Student: The target is the S4 RNA-binding domain of tyrosine--tRNA ligase from Rhodopirellula baltica: LWIVEALQTAKLCNSGGDARRALSEGGVYVNNTRVEDVQKRLTVDDLDGRSVLVLRRGKRKYALLKI

The starting design is a nanobody of 126 residues: QVQLQESGGGLVQAGGSLRLSCAASGNISRIGGMGWYRQAPGKERELVASIVADFPTDYADSVKGRFTISRDNAKNTVYLQMNSLKPEDTAVYYCAAIRLGPGGDFSFDADDVNYWGQGTQVTVSS

This is the structural model for those sequences.
């Protein structure tokens, strides 16, 4: 799952442009780790033994994502 | 249908420590995040610390290095360990819980909080 699509599905971004902009500004985190690569794809390895991923945009917006 | 019960507040001298607890009960399966807010007299309620799953996710700049949020999943309880307390930390502290939105999304903006505790007073004297 491409990170740009995940951000939209999770309703943290309202478009691909919004998602790319959020990533370029350094405002996107997965499991508390900043995502710097706009091409990142989320896989079951990113779960690291958990049942969900914790996506964050900015300081206060979050989503729990199942993959 | 979620109830939040805070405990652990009180009067403490500057430099001291307190540990706040927030026990969550009811239909908690759809809670996405929990946090501690505080409100001092004449000020707006502010986010102090937040936790999502088992990740502490944010702290107010004024409490970084002094306060630690944590969670005991077995007890459905969130804690705020407050060390090196200052008179400026005097406030009513509120536990908060936020429900998942349609996309599994949620926010720690105070207007998005779904459940508040009754509040517990913390008073730090010099």
């Amino acid at each position: 799952l491409w990170i740009v699509e995940a951000l939209q599905t999770a309703k943290l971004c309202n478009s691909g442009g919004d998602a790319r902009r959020a990533l370029s500004e350094g405002g996107v985190y997965v499991n508390n780790t900043r995502v710097e690569d706009v091409q990142k794809r989320l896989t079951v390895d990113d779960l690291d033994g958990r049942s969900v991923l914790v996506l964050r945009r900015g300081k206060r917006k979050y989503a729990l994502l199942k993959i | 249908q979620v109830q939040l019960q805070e405990s652990g507040g009180g009067l403490v001298q500057a430099g001291g420590s307190l540990r706040l607890s927030c026990a969550a009960s009811g239909n908690i399966s759809r809670i996405g995040g929990m946090g501690w807010y505080r409100q001092a007299p004449g000020k707006e309620r502010e986010l102090v610390a937040s936790i999502v799953a088992d990740f502490p996710t944010d702290y107010a700049d004024s409490v970084k290095g002094r306060f630690t949020i944590s969670r005991d999943n077995a007890k459905n309880t969130v804690y705020l360990q407050m060390n090196s307390l200052k008179p400026e930390d005097t406030a009513v502290y509120y536990c908060a819980a936020i429900r998942l939105g349609p996309g599994g999304d949620f926010s720690f903006d105070a207007d998005d909080v779904n459940y508040w505790g009754q509040g517990t007073q913390v008073t730090v004297s010099s």

How does it sit on the target?

Tutor: Every structure and outcome here is a computational prediction, and none is measured. Numbering runs sequentially along each chain, with no antibody scheme.

CDR3 lies along a target strand, with binder G104, F106 and F108 making backbone hydrogen bonds to target L64, Y62 and R60 respectively. Both phenylalanines also lean on Y62. Binder L100 touches L64, while D109 forms a salt bridge with R60 and framework L47 rests against that arginine. CDR2 covers a neighbouring patch made of target N31, N32, R50, V54 and Y62.

Student: What's the binding verdict on F106Y?

Tutor: Very unfavorable: far weaker binding is predicted. Binder F106 nestles against target Y62 and L64, and with tyrosine there is no reliable bound arrangement. The only addition is a hydroxyl, so the site may lack room or a hydrogen-bond partner for it. The starting design remains the incumbent, our best so far.

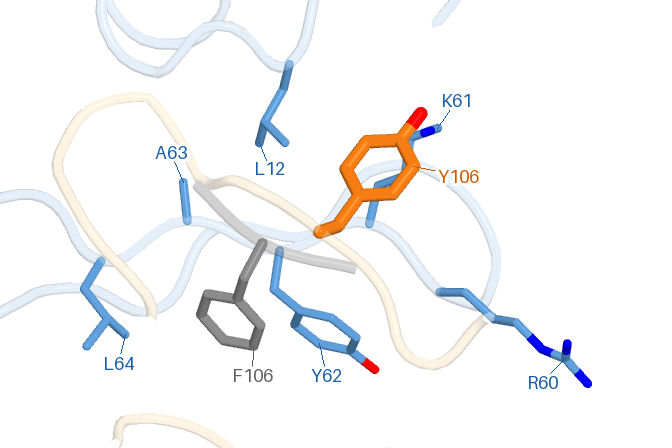
F106Y laid onto the earlier pose, with the old side chain gray, the new one orange, and target residues including Y62 and L64 blue. These views use one predicted model apiece and draw its polar contacts as dashes; a bond that most other predictions lack is treated as absent in the text.

Student: Should I expect G103A to boost binding?

Tutor: Yes, a boost is predicted. In CDR3, G103 only grazes target T9, A10, K11, A63 and L64, whereas alanine settles against A10 and K11. Its methyl probably fills a small gap and may steady the loop. G103A joins the incumbent.

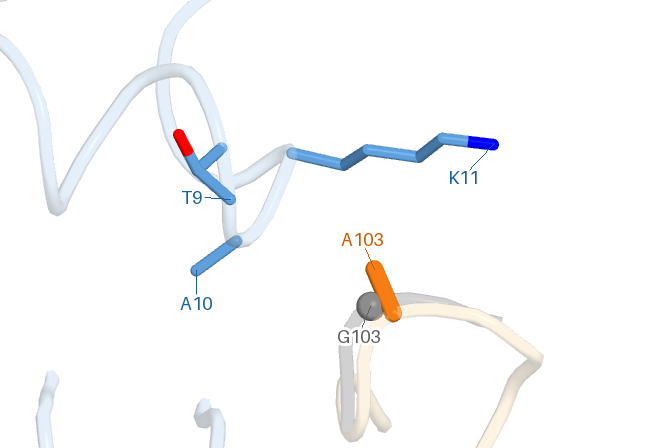
G103A beside target T9, A10 and K11.

Student: Were the binder to carry F108K, how would it fare against the incumbent?

Tutor: Far worse, by prediction. Besides its backbone bond, binder F108 lies against target R60 and Y62, and the lysine variant finds no convincing pose. Losing the ring while bringing a positive charge near an arginine plausibly explains that.

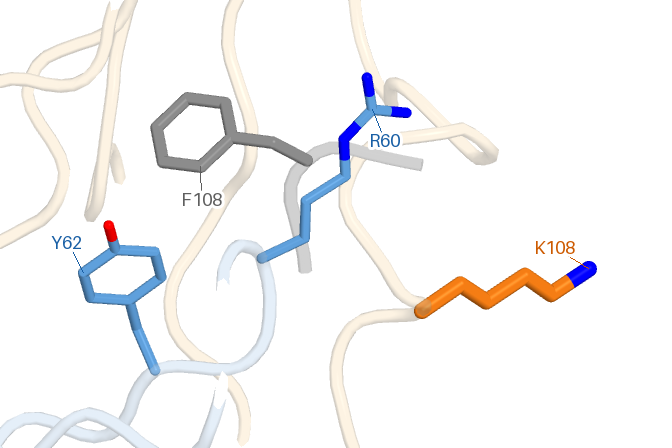
F108K laid onto the earlier pose, near target R60 and Y62.

Student: Good or bad for binding: G104L?

Tutor: Predicted to be very bad. Binder G104 pairs its backbone with target L64, and with leucine the binder cannot be placed confidently. That close approach may need glycine's small size or its unusual backbone freedom.

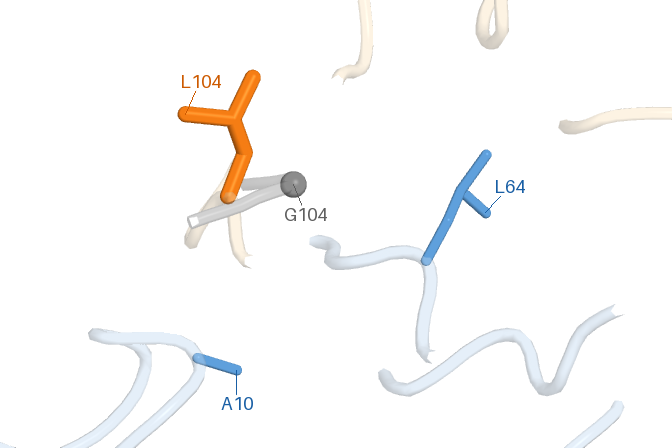
G104L laid onto the earlier pose, near target A10 and L64.

Student: What's the verdict on L100P together with D109E?

Tutor: Unfavorable: weaker binding is expected. Proline at 100 keeps only a trace of leucine's contact with target L64. E109 preserves the salt bridge to target R60, but binder F108 stops packing against that arginine. Proline may distort CDR3, or the longer acid may shift R60; this step cannot separate the two.

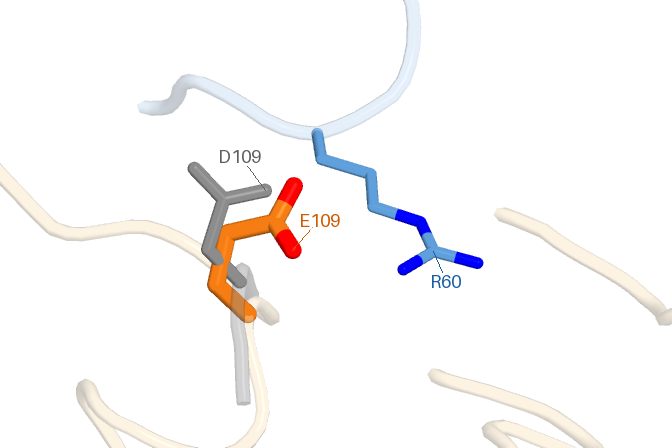
D109E beside target R60.

Student: Should I expect a boost from D54T?

Tutor: No, expect a decline. In CDR2, the salt bridge from D54 to target R50 becomes a hydrogen bond from neutral threonine. Binder T57 also loses a backbone hydrogen bond to target R56 that the incumbent has. The charge pair may help position this version of the loop.

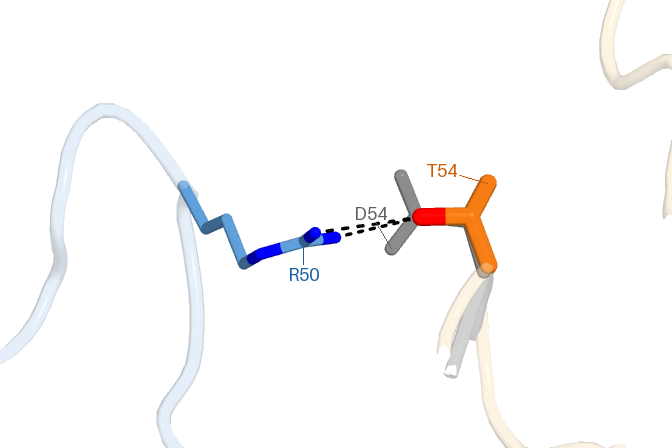
D54T beside target R50.

Student: How would a binder carrying D109N compare with the incumbent?

Tutor: On par, according to the prediction, so the incumbent stays. The neutral amide gives up the salt bridge and hardly reaches target R60. That charge pair seems to add little, perhaps because water competes for both partners.

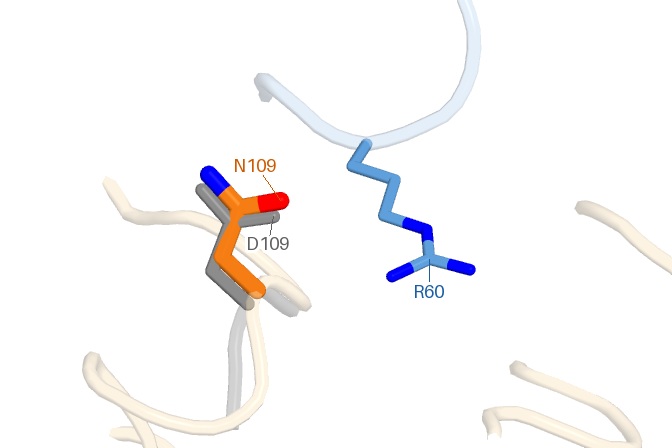
D109N beside target R60.

Student: Good or bad: F108R?

Tutor: Very bad in the prediction. The phenylalanine's fit against target R60 and Y62 gives way to no dependable pose. Arginine has a flat end that can stack, yet it fares like lysine, suggesting that a positive side chain cannot replace this ring.

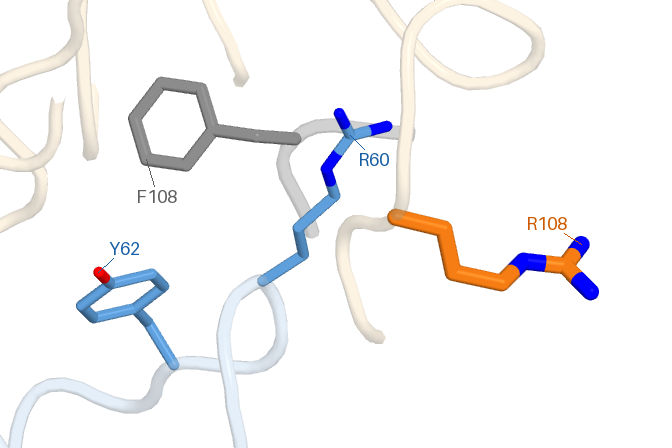
F108R laid onto the earlier pose, near target R60 and Y62.

Student: What's the binding verdict on F55T?

Tutor: Indifferent: no real change is predicted, and it isn't kept. Binder F55 spreads over target N31, N32, R50 and V54, while threonine instead hydrogen-bonds to R50. Binder D54 loses its salt bridge, and P56 and T57 lose their backbone bonds to target N32 and R56. The contacts don't explain why so many losses cost so little.

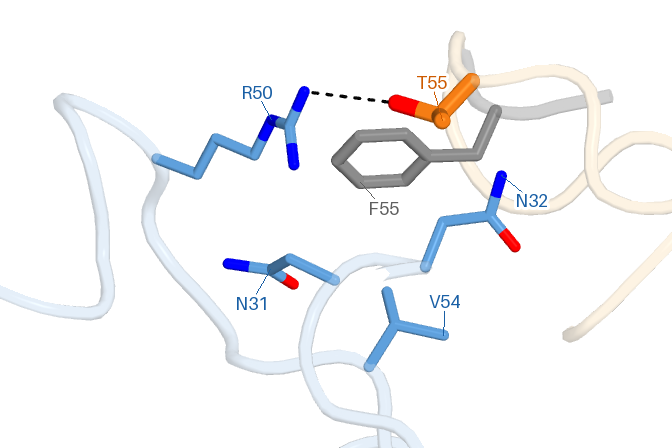
F55T among target N31, N32, R50 and V54.

Student: Should I expect T57V to strengthen binding?

Tutor: No, a decline is predicted. Valine has much the same shape, and it keeps the backbone bond to target R56 and the packing against Y62. Lacking a hydroxyl, it loses the hydrogen bond to Y62, and binder F55 also slips off target N32. Either loss could contribute.

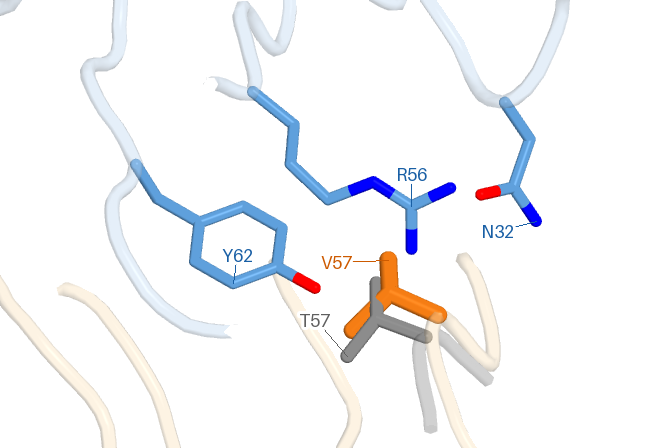
T57V with target N32, R56 and Y62.

Student: Were the binder to carry V52W, how would it fare?

Tutor: The prediction puts it far below the incumbent. The binder's V52, in CDR2, tucks against target V54 and Y62, and tryptophan leaves no trustworthy pose. Its double ring is probably too large for a space that suits valine.

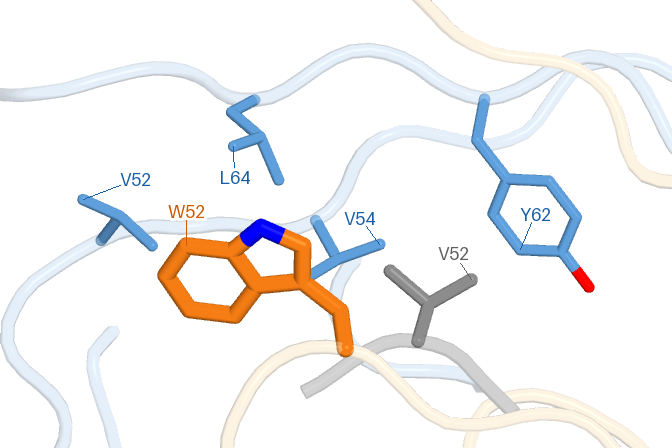
Binder V52W laid onto the earlier pose, with the target's V52, V54, Y62 and L64.

Student: Good or bad for binding: D54L with F106Y?

Tutor: Very bad, as modelled. The pair removes the charge facing target R50 and alters the ring against Y62 and L64, and no clear pose emerges. F106Y alone does similar damage to the starting design, so it may suffice here, leaving the effect of D54L unknown.

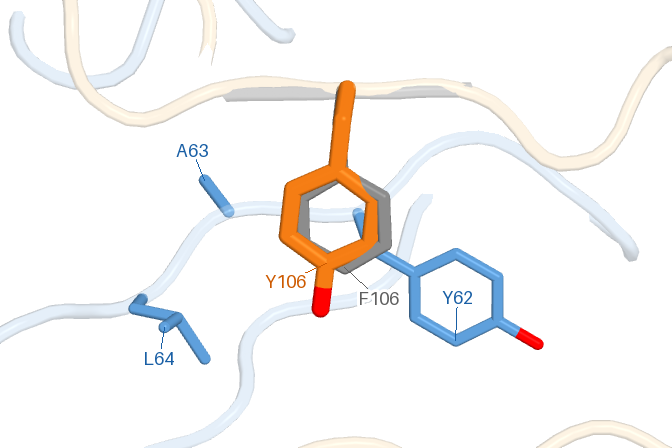
F106Y with target Y62, A63 and L64.

Student: What's the verdict on D105W?

Tutor: Unfavorable: predicted binding is weaker. In CDR3, D105 merely brushes target A10, K11, Y62 and A63. Tryptophan gains packing against target L12 and K61, but binder L47 leaves R60, F55 leaves N32, and T57 loses its backbone bond to R56. Accommodating the bulk seems to disturb the fit elsewhere.

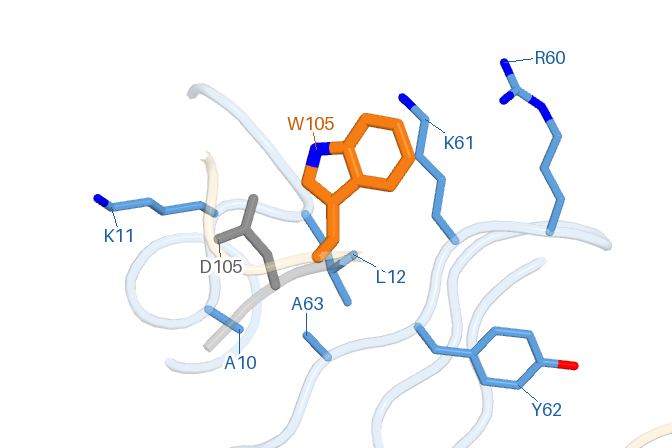
D105W with target residues including L12, R60 and K61.

Student: Should I expect I98L plus D105E to boost binding?

Tutor: Yes, a boost is expected, and both mutations enter the incumbent alongside G103A. The contacts don't show why. CDR3 position 98 has no lasting contact with the target before or after, and E105 skims the same residues as D105. Leucine might adjust the loop, or glutamate might better complement target K11, but neither can take the credit alone.

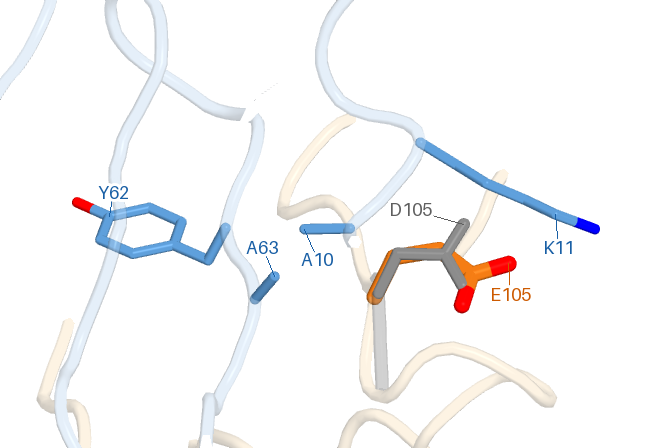
D105E near target A10, K11, Y62 and A63.

Student: With S107A, how would the binder fare against this incumbent?

Tutor: Worse, by prediction. Binder S107, between the two CDR3 phenylalanines, lightly touches target R60 and K61, while alanine rests against K61. That added contact doesn't account for a decline. Serine's hydroxyl may help the loop's shape or hydration.

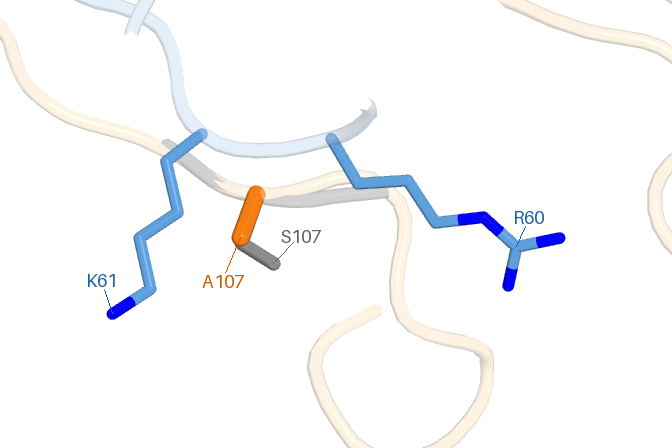
S107A beside target R60 and K61.

Student: Good or bad: E105N?

Tutor: Neither, in the prediction, so E105 stays. Asparagine makes the same glancing contacts with target A10, K11, Y62 and A63. A negative charge therefore seems unnecessary here, which weakens the idea that attraction to K11 drives the earlier gain.

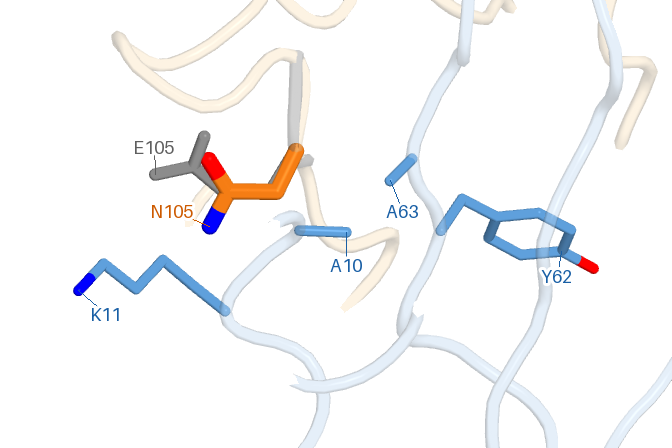
E105N near target A10, K11, Y62 and A63.

Student: What's the binding verdict on E105P?

Tutor: Very unfavorable: much weaker binding is predicted. Proline turns light contacts into packing against target K11 and L12, and binder S107 and D109 gain packing against R60. However, binder G104 loses its backbone bond to target L64, A103 leaves A10, and F55 leaves N32. Proline's rigid ring probably bends CDR3 away from its strand pairing.

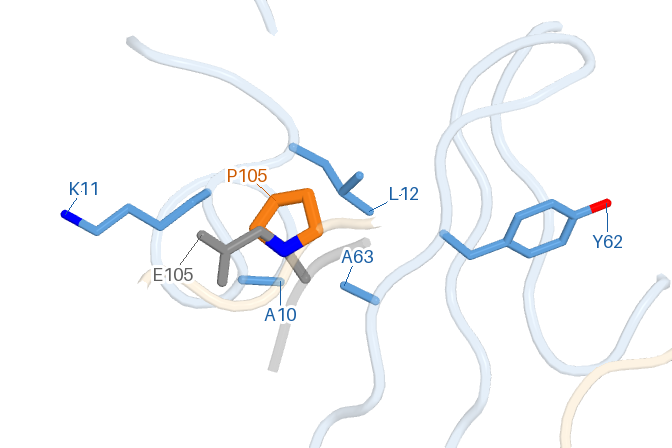
E105P with target A10, K11, L12, Y62 and A63.

Student: Should I expect a boost from F108W?

Tutor: No, expect a decline, though a milder one than with lysine or arginine. Tryptophan keeps the backbone bond to target R60 and the packing against R60 and Y62. Binder S107 gains a hydrogen bond to the R60 backbone, while T57 loses its bond to Y62. An aromatic ring seems to preserve the pose, but the larger one may nudge its neighbours.

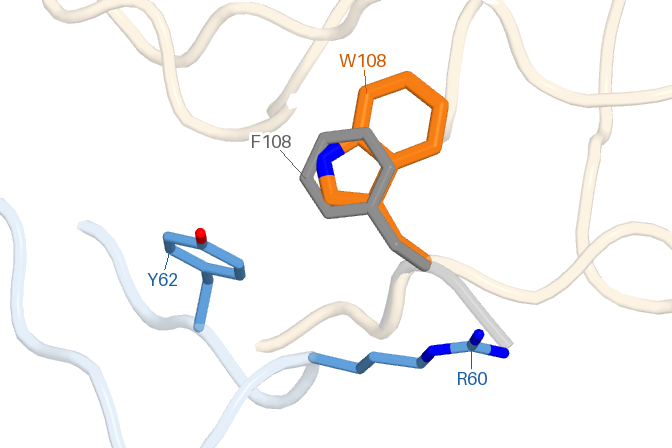
F108W beside target R60 and Y62.

Student: Were the binder to carry P56V, how would it fare?

Tutor: Better than the incumbent, by prediction, so it is adopted. In CDR2, P56 offers a backbone hydrogen bond to target N32. Valine instead fits against N31, N32 and V54, and binder T57 takes over backbone bonding to N32. Lost are binder D54's salt bridge to R50, F55's contact with N32 and T57's hydrogen bond to Y62. Removing proline may let the loop resettle, with packing that outweighs those losses.

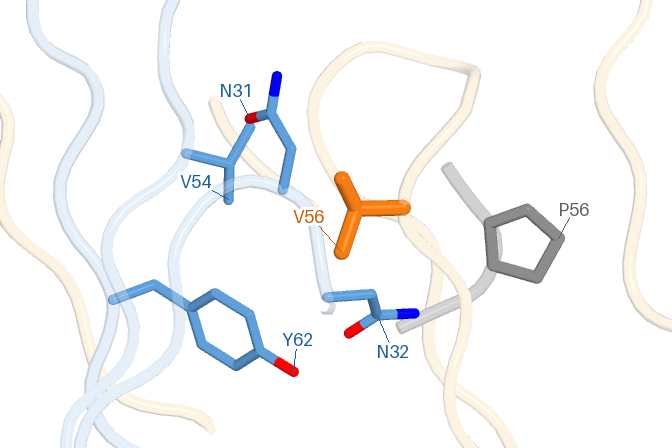
P56V with the old binder laid onto the new pose, near target N31, N32, V54 and Y62.

Student: Which design is best overall?

Tutor: The one carrying P56V, I98L, G103A and D105E. It is predicted to bind far better than the start, with a confidently modelled interface. Its sequence is: QVQLQESGGGLVQAGGSLRLSCAASGNISRIGGMGWYRQAPGKERELVASIVADFVTDYADSVKGRFTISRDNAKNTVYLQMNSLKPEDTAVYYCAALRLGPAGEFSFDADDVNYWGQGTQVTVSS

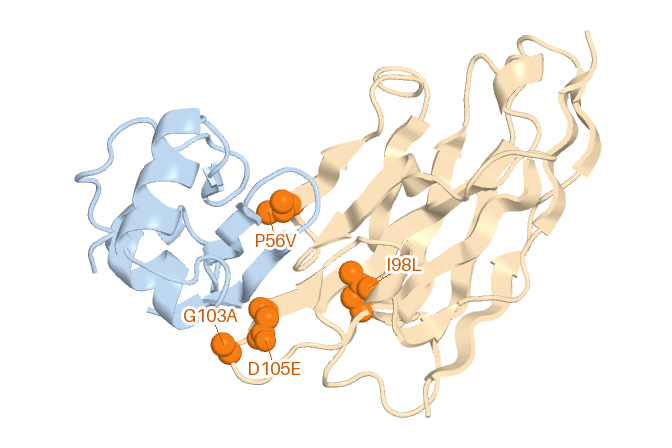
The final complex, with the target pale blue, the binder pale orange and side chains that differ from the start as orange spheres.

Student: What does this target want from a binder?

Tutor: The predictions favor a CDR3 whose backbone pairs with target L64, Y62 and R60, using glycine at 104 and phenylalanines at 106 and 108. Binder L100 and L47 flank that stretch, against L64 and R60. Modest nonpolar side chains suit the surrounding sites: alanine at 103 against target A10 and K11, valine at 52 against V54 and Y62, and valine at 56 against N31, N32 and V54.

They also prefer serine to alanine at 107. T57 and D54 beat the replacements tried, although their bonds to target Y62 and R50 are absent from the final design. The charges at 105 and 109 and the ring at 55 appear negotiable.

The predictions argue against bulk at 52 or 104, tyrosine at 106, a positive charge or a larger ring at 108, and proline or tryptophan at 105. They favor added packing only where the CDR3 backbone pairing and its aromatic fit stay intact.